The target is a tail assembly protein from Delepquintavirus, possibly a single domain of it. The site is a mostly helical surface crossed by a short loop, and the binder is a 125-residue nanobody.

Target sequence: MTKLHVRHGLAVGYCVSGLRGWFKMRNLDFRDFARNGIDYEEKLEHLNDALVLPMVEEAKKEQEQQSGQ

Starting nanobody: DVQLVESGGGSVQAGGSLRLSCAASGKTLSTSDVGWFRQAPGKEREGVAAGSFEIDVKYYADSVKGRFTVSLDNAENTVYLQMNSLKPEDTALYYCAADGDYRNNGSPLGSYAYWGQGTQVTVSS

In silico complex, binder last:
């Protein structure tokens, strides 16, 4: 389970308005994403959009650091 | 026309501070996405800080987190990058950048459309 947040897009050089447009094009709720994040495997993976993959890698790095407890 | 002008660069000793400014015309920064980038000689340009003041979301690269702060002066339509505890590896040409307003164009994941010419920061040990 990989949860993406706005910060993961910013970390890889995307901007908020670009993410907002991307979500709008796919009829996904950007406000909910900005507040709560979005599950990649459940909500995004089936779209097969390579532009999301840098965000996924960033989120996985973050999870590995946290799960190392 | 959109124009971004950086200023405030200079030379400073390690441990010192500088404040960079990004003044905009033709685009309101309080409703824009603004990013700060830097490029050292022989290296790729890297993101340093980014954010949207409209939704109060900010990001800082790990290498600068805790040392750099982004803020907005809405009256002057100017964004600042406060750089504290500067290190020699912070030496670079610093750019501000603003989005192309992609929210209604249905484009894929967007990037920054407008860039300043840059302001040089040099940190001596």
């Amino acid at each position: 389970m990989t949860k993406l947040h706005v910060r993961h897009g910013l970390a890889v050089g995307y901007c908020v308005s670009g993410l907002r447009g991307w979500f709008k094009m796919r009829n996904l709720d950007f406000r909910d994403f900005a507040r709560n994040g979005i599950d990649y495997e459940e909500k995004l993976e089936h779209l097969n959009d390579a532009l999301v993959l840098p965000m996924v890698e960033e989120a996985k790095k973050e999870q590995e650091q946290q799960s190392g407890q | 026309d959109v124009q971004l002008v950086e200023s405030g660069g200079g030379s400073v000793q390690a441990g010192g501070s500088l404040r960079l400014s990004c003044a905009a015309s033709g685009k309101t920064l309080s409703t824009s996405d603004v990013g700060w980038f830097r490029q050292a000689p022989g290296k790729e340009r890297e993101g340093v800080a980014a954010g949207s003041f409209e939704i109060d979301v900010k990001y800082y690269a790990d290498s600068v987190k805790g040392r750099f702060t982004v803020s907005l002066d809405n009256a002057e339509n100017t964004v600042y990058l406060q750089m504290n505890s500067l290190k020699p590896e912070d030496t670079a040409l610093y750019y501000c950048a603003a989005d192309g307003d992609y929210r209604n164009n249905g484009s894929p994941l967007g990037s920054y459309a407008y860039w300043g010419q840059g302001t040089q920061v040099t940190v001596s040990s």

Numbering is sequential along each chain rather than by an antibody scheme, and every mutation is in the binder. All structures and outcomes here are computed predictions, plausible but never measured.

## Variant 1

In the starting design, D33 hydrogen-bonds to target V16 and S17, Y102 lies against target S17 and G18, N104 bonds to target K24, and L109 contacts target Y14, L19, W22 and L51. Would D33F+Y102W+N104Y+L109P leave binding unaffected?

No, predicted binding drops, and the model cannot place the binder reliably. Phenylalanine cannot make aspartate's side-chain hydrogen bonds, which is one possible cause.

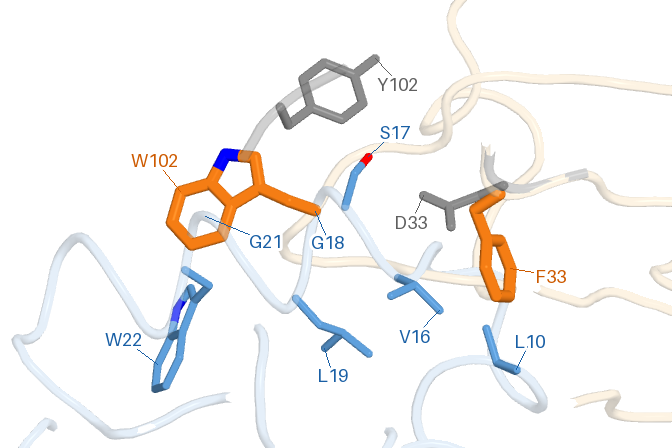
Y102W and D33F laid onto the earlier pose near target V16, S17 and G18, with old side chains gray, new ones orange and target residues blue. In every panel, a dashed line is a polar contact in that particular model; the description keeps to bonds found in a majority of the models.

## Variant 2

D33, N104 and L109 keep those contacts, and Y112 rests on target C15. Does D33Y+N104R+L109I+Y112N make the binder less sticky?

Yes, it is modelled as less sticky, with no dependable pose. Arginine beside the target's K24 may bring charge repulsion, while asparagine offers C15 less surface than a ring.

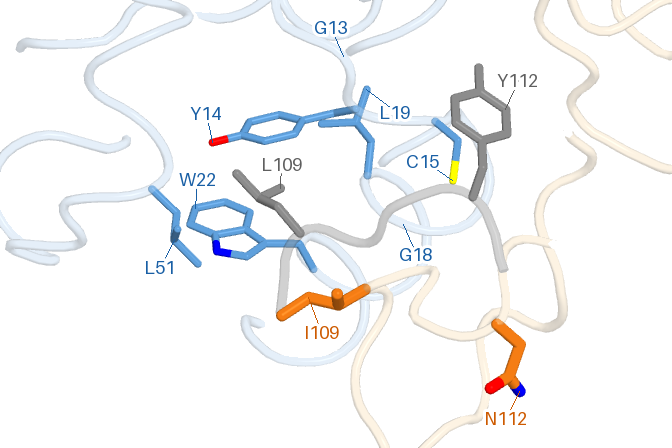
L109I and Y112N laid onto the earlier pose near target Y14, C15, W22 and L51.

## Variant 3

D101 grazes target S17, and R103 leans on target R20. With D33 and Y112 also replaced, is binding increased, decreased or unchanged by D33E+D101Y+R103Y+Y112K?

Decreased, the model predicts, and the pose is uncertain. Glutamate keeps the charge at 33, but its extra carbon may overshoot the hydrogen-bond partners.

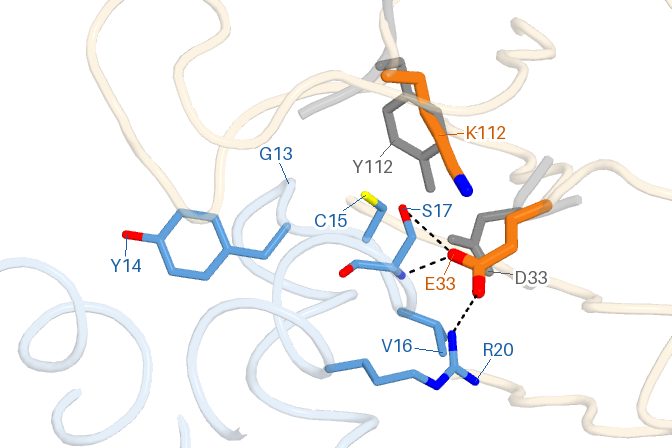
D33E and Y112K near target C15, V16 and S17.

## Variant 4

S111 brushes target C15, which Y112 also contacts, while N104 reaches target K24. Is N104Y+S111N+Y112T harmful or helpful to the complex?

Harmful in the prediction, with no settled pose. D33 is intact, so keeping it is not enough; losing the ring at 112 may matter.

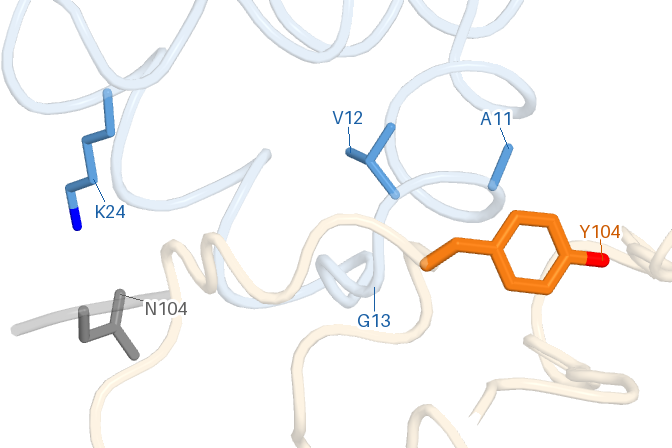
N104Y laid onto the earlier pose, with target K24, A11, V12 and G13.

## Variant 5

V57 touches target V6, Y59 covers target L10 and A11, and R103 and Y112 meet target R20 and C15. Is binding diminished in V57W+Y59G+R103L+Y112F?

Yes, predicted binding is diminished, and no reliable arrangement emerges. Glycine at 59 probably leaves a hydrophobic patch uncovered.

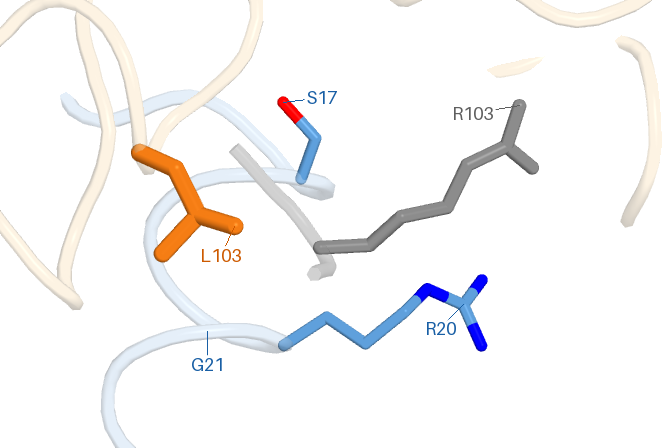
R103L laid onto the earlier pose near target S17, R20 and G21.

## Variant 6

T28 has no lasting target contact, and S107 skims target G18, G21, W22 and M25. D33 and V57 meet target S17 and V6. Is it true that T28S+D33A+V57L+S107G leaves binding unaffected?

No, binding is expected to fall, and the placement is doubtful. Alanine adds no bulk at 33, so missing hydrogen bonds are a likelier problem there than crowding.

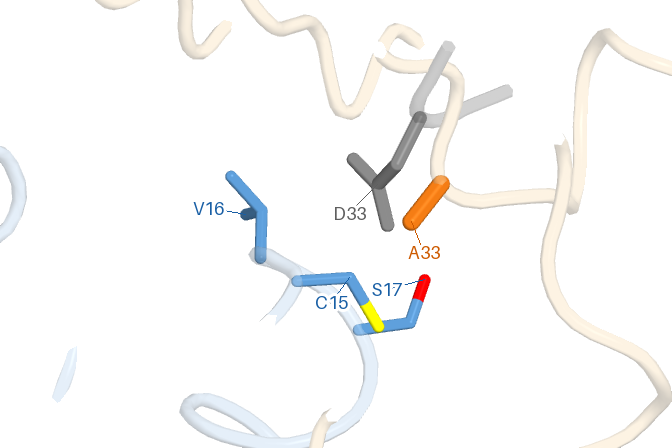
D33A near target C15, V16 and S17.

## Variant 7

D33 bonds to target V16 and S17, V57 touches target V6, and S111 grazes target C15. Does the binder become less sticky with D33K+V57S+S111F?

Yes, less sticky by prediction, again without a trustworthy pose. Lysine donates hydrogen bonds where aspartate accepts them, probably a poor match for the target's backbone NH groups.

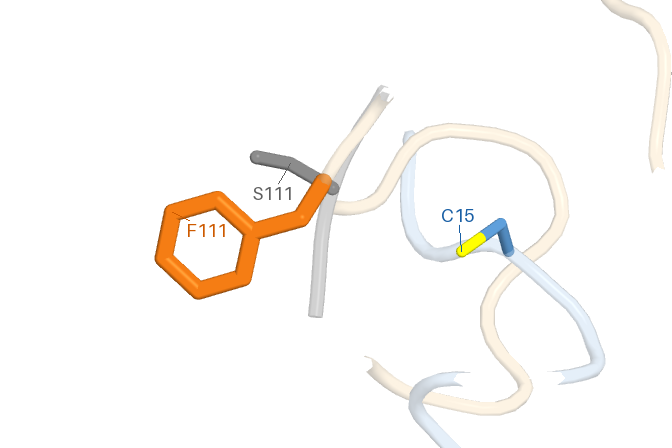
S111F laid onto the earlier pose beside target C15.

## Variant 8

Y59 covers target L10 and A11, Y102 lies along target S17 and G18, and S111 is near target C15. Does Y59R+Y102E+S111A increase binding, decrease it or leave it unchanged?

Computed binding decreases, and the pose is unresolved. Two rings give way to charged side chains, which may be costly to bury against these uncharged surfaces.

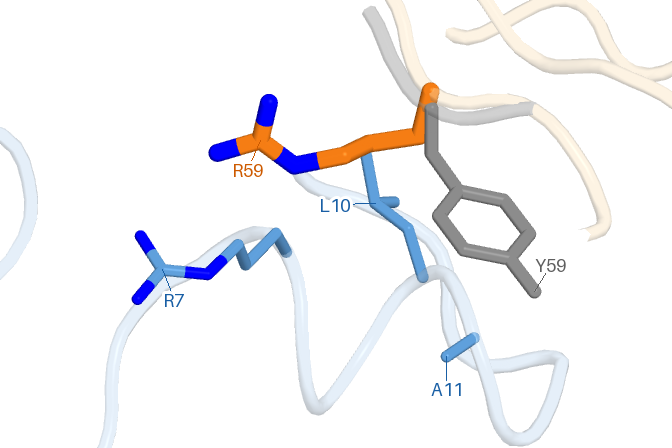
Y59R laid onto the earlier pose near target R7, L10 and A11.

## Variant 9

Y59 sits on target L10 and A11. D99 touches target C15 and bonds to S17, while L109 contacts target Y14, L19, W22 and L51. Does Y59W+D99P+L109T harm or help the complex?

It is predicted to help and becomes the running best, so all three mutations carry forward. W59 covers the same patch, P99 rests on target S17, and T109 retains only target Y14 and L51. Elsewhere, D33 loses target C15, Y102 its backbone bond to target S17, and R103 its packing on target R20.

These contacts do not explain the gain. Tryptophan's broader ring may suit the patch and proline may stiffen CDR3, but neither is tested alone.

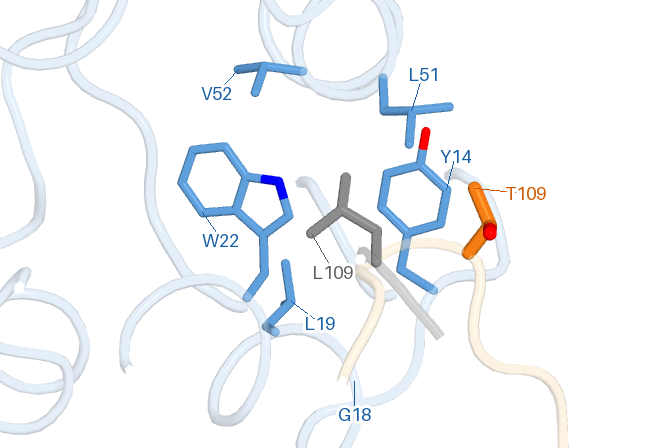
L109T near target Y14, L19, W22 and L51.

## Variant 10

In the new running best, D33 still bonds to target V16 and S17, and I55 nestles against target V16 and F30. R103 grazes target G21 and K24, and G110 target C15. Does D33P+I55T+R103F+G110N diminish binding?

Yes, predicted binding is greatly diminished, with no credible pose. Proline removes the acceptor side chain at 33, and threonine brings a hydroxyl to a greasy contact; either could hurt.

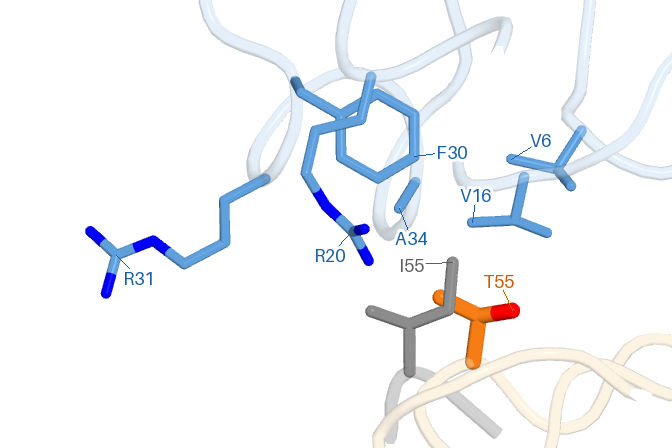
I55T near target V6, V16 and F30.

## Variant 11

Y102 now contacts target C15, S17 and G18, and P108 target Y14, W22 and L51; D33 and I55 both meet target V16. Would binding be unaffected by D33A+I55V+Y102M+P108G?

No, modelled binding drops sharply, and the binder has no clear placement. Valine, like threonine, is shorter than isoleucine and may fall short of target F30, though the repeated D33A could also be responsible.

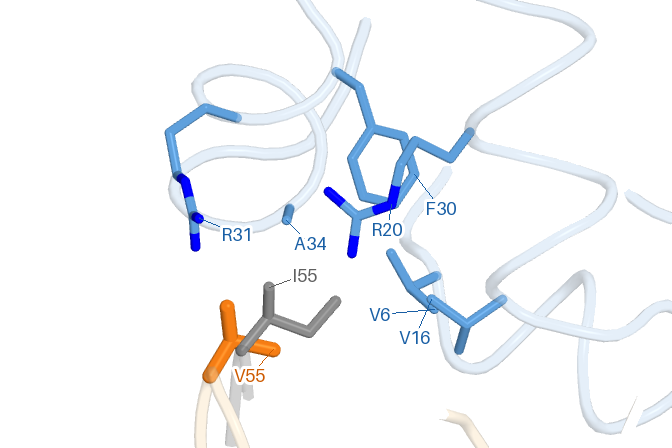
I55V laid onto the earlier pose near target V6, V16 and F30.

## Variant 12

D33 holds target V16 and S17, S107 skims target G18, L19, W22 and L51, and G110 brushes target C15. Is D33I+S107G+G110D less sticky toward the target?

Yes, it is predicted to be far less sticky, with no convincing pose. The hydrogen-bonding side chain at 33 is gone again, and a charge at 110 may be hard to bury.

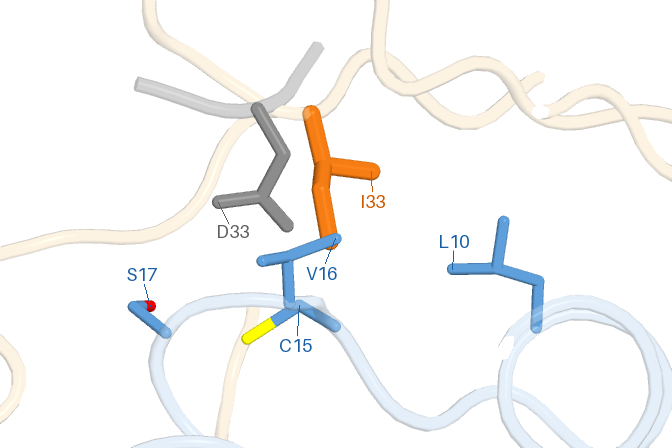
D33I near target L10, C15, V16 and S17.

## Variant 13

S52 touches target V16, P108 lies against target Y14, W22 and L51, and G110 and S111 only graze target C15. Is binding increased, decreased or unchanged with S52N+P108S+G110A+S111Y?

Increased, according to the model, and all four mutations enter the running best. N52 keeps target V16, S108 meets target M25, and Y111 rests on target Y14. A110 fits against target Y14, G18 and L19 and forms a backbone-to-backbone hydrogen bond with C15.

N104 and S107 gain backbone-mediated bonds to target K24 and G21. D33 regains target C15 as Y102 loses it, and T109 leaves target Y14. CDR3 seems to reseat more snugly, though no single mutation can take the credit.

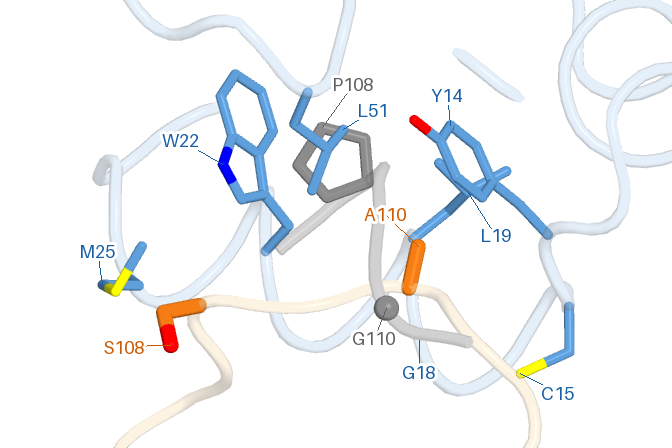
P108S and G110A, with the old binder laid onto the new pose, near target Y14, C15, L19 and M25.

## Variant 14

D33 bonds to target V16 and S17, E54 forms a salt bridge with target R20, and Y111 lies on target Y14. Is D33Q+E54N+Y111I helpful or harmful?

The prediction is harmful. Q33 bonds to the backbone of target Y14 and V16 but abandons S17. N54 only grazes target R20, and I111 leaves target Y14 to brush C15. I55 gains target V6, but P99 loses target S17, and the bonds from N104 and S107 disappear. Losing the hold on S17 and the ring at 111 may explain the decline.

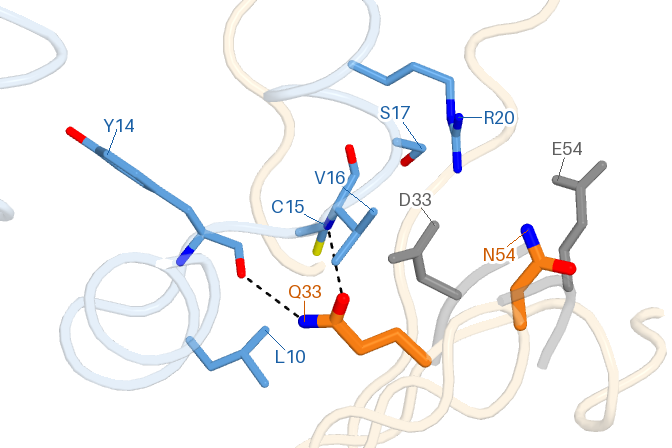
D33Q and E54N near target Y14, V16, S17 and R20.

## Variant 15

W59 covers target L10 and A11, P99 touches target C15 and S17, and A110 and Y111 both meet target Y14. Is binding diminished in W59N+P99D+A110T+Y111L?

Yes, expected binding falls steeply, and no firm pose remains. Two rings are lost, and branched threonine may crowd the space where alanine fits.

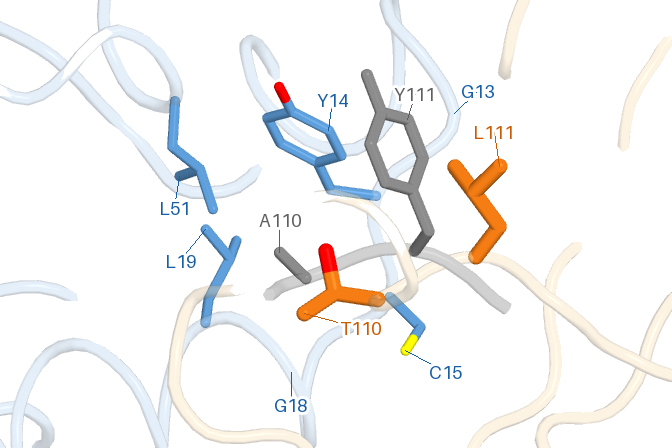
A110T and Y111L near target Y14, C15, G18 and L19.

## Variant 16

S32 grazes target S17, F53 has no persistent target contact, E54 pairs with target R20, and N104 has a backbone-mediated bond to target K24. Is it true that S32D+F53W+E54D+N104Q leaves binding unaffected?

No, predicted binding rises greatly, and all four mutations are kept. D32, W53 and Q104 make no lasting target contact, and D54 only grazes target R20. I55 picks up target F30, while D33 lets go of target C15 and V16 but keeps S17.

The contacts do not account for so large a gain; better-shaped binder loops are one possibility. The salt bridge appears dispensable, so its loss need not explain variant 14.

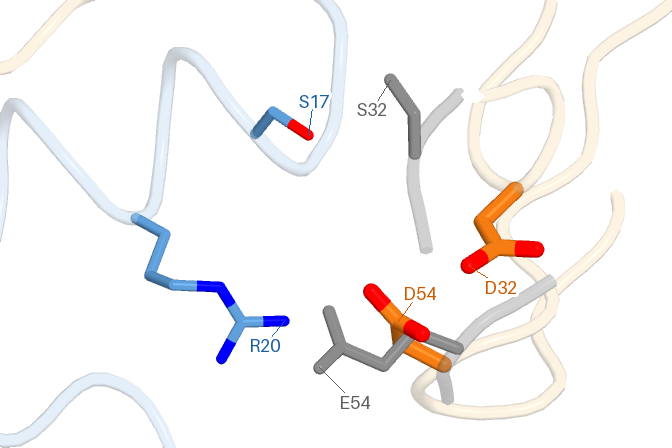
E54D and S32D with target S17 and R20.

## What the target favors

Variant 16 is the overall best, combining its mutations with those of variants 9 and 13. It has a confidently modelled interface and is predicted to bind far better than the start.

Final nanobody: DVQLVESGGGSVQAGGSLRLSCAASGKTLSTDDVGWFRQAPGKEREGVAAGNWDIDVKWYADSVKGRFTVSLDNAENTVYLQMNSLKPEDTALYYCAAPGDYRQNGSSTAYYAYWGQGTQVTVSS

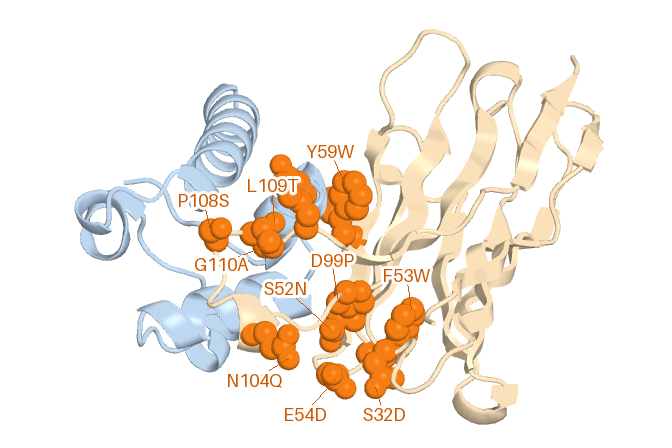
The whole final complex, with the target pale blue, the binder pale orange and side chains that differ from the start as orange spheres.

The predictions favor a binder that surrounds target G13 through L19. Aspartate at binder position 33 bonds to both the backbone and side chain of target S17, and every variant replacing it fares worse. Small alanine at 110 lets the binder's backbone pair with target C15. Proline at 99 and tyrosines at 102, 111 and 112 cover target G13, Y14, C15, S17 and G18 between them.

Alongside, the predictions favor tryptophan at 59 over target L10 and A11, and isoleucine at 55 against target V16 and F30. Binder F37, A50 and N52 add contacts with target G13, L10 and V16, respectively.

They disfavor replacing D33, shortening I55, putting larger polar residues at 110, or giving up the rings at 59, 102, 111 and 112. Bonds to target R20 and K24 appear optional. Because mutations always come in groups, each preference remains an inference.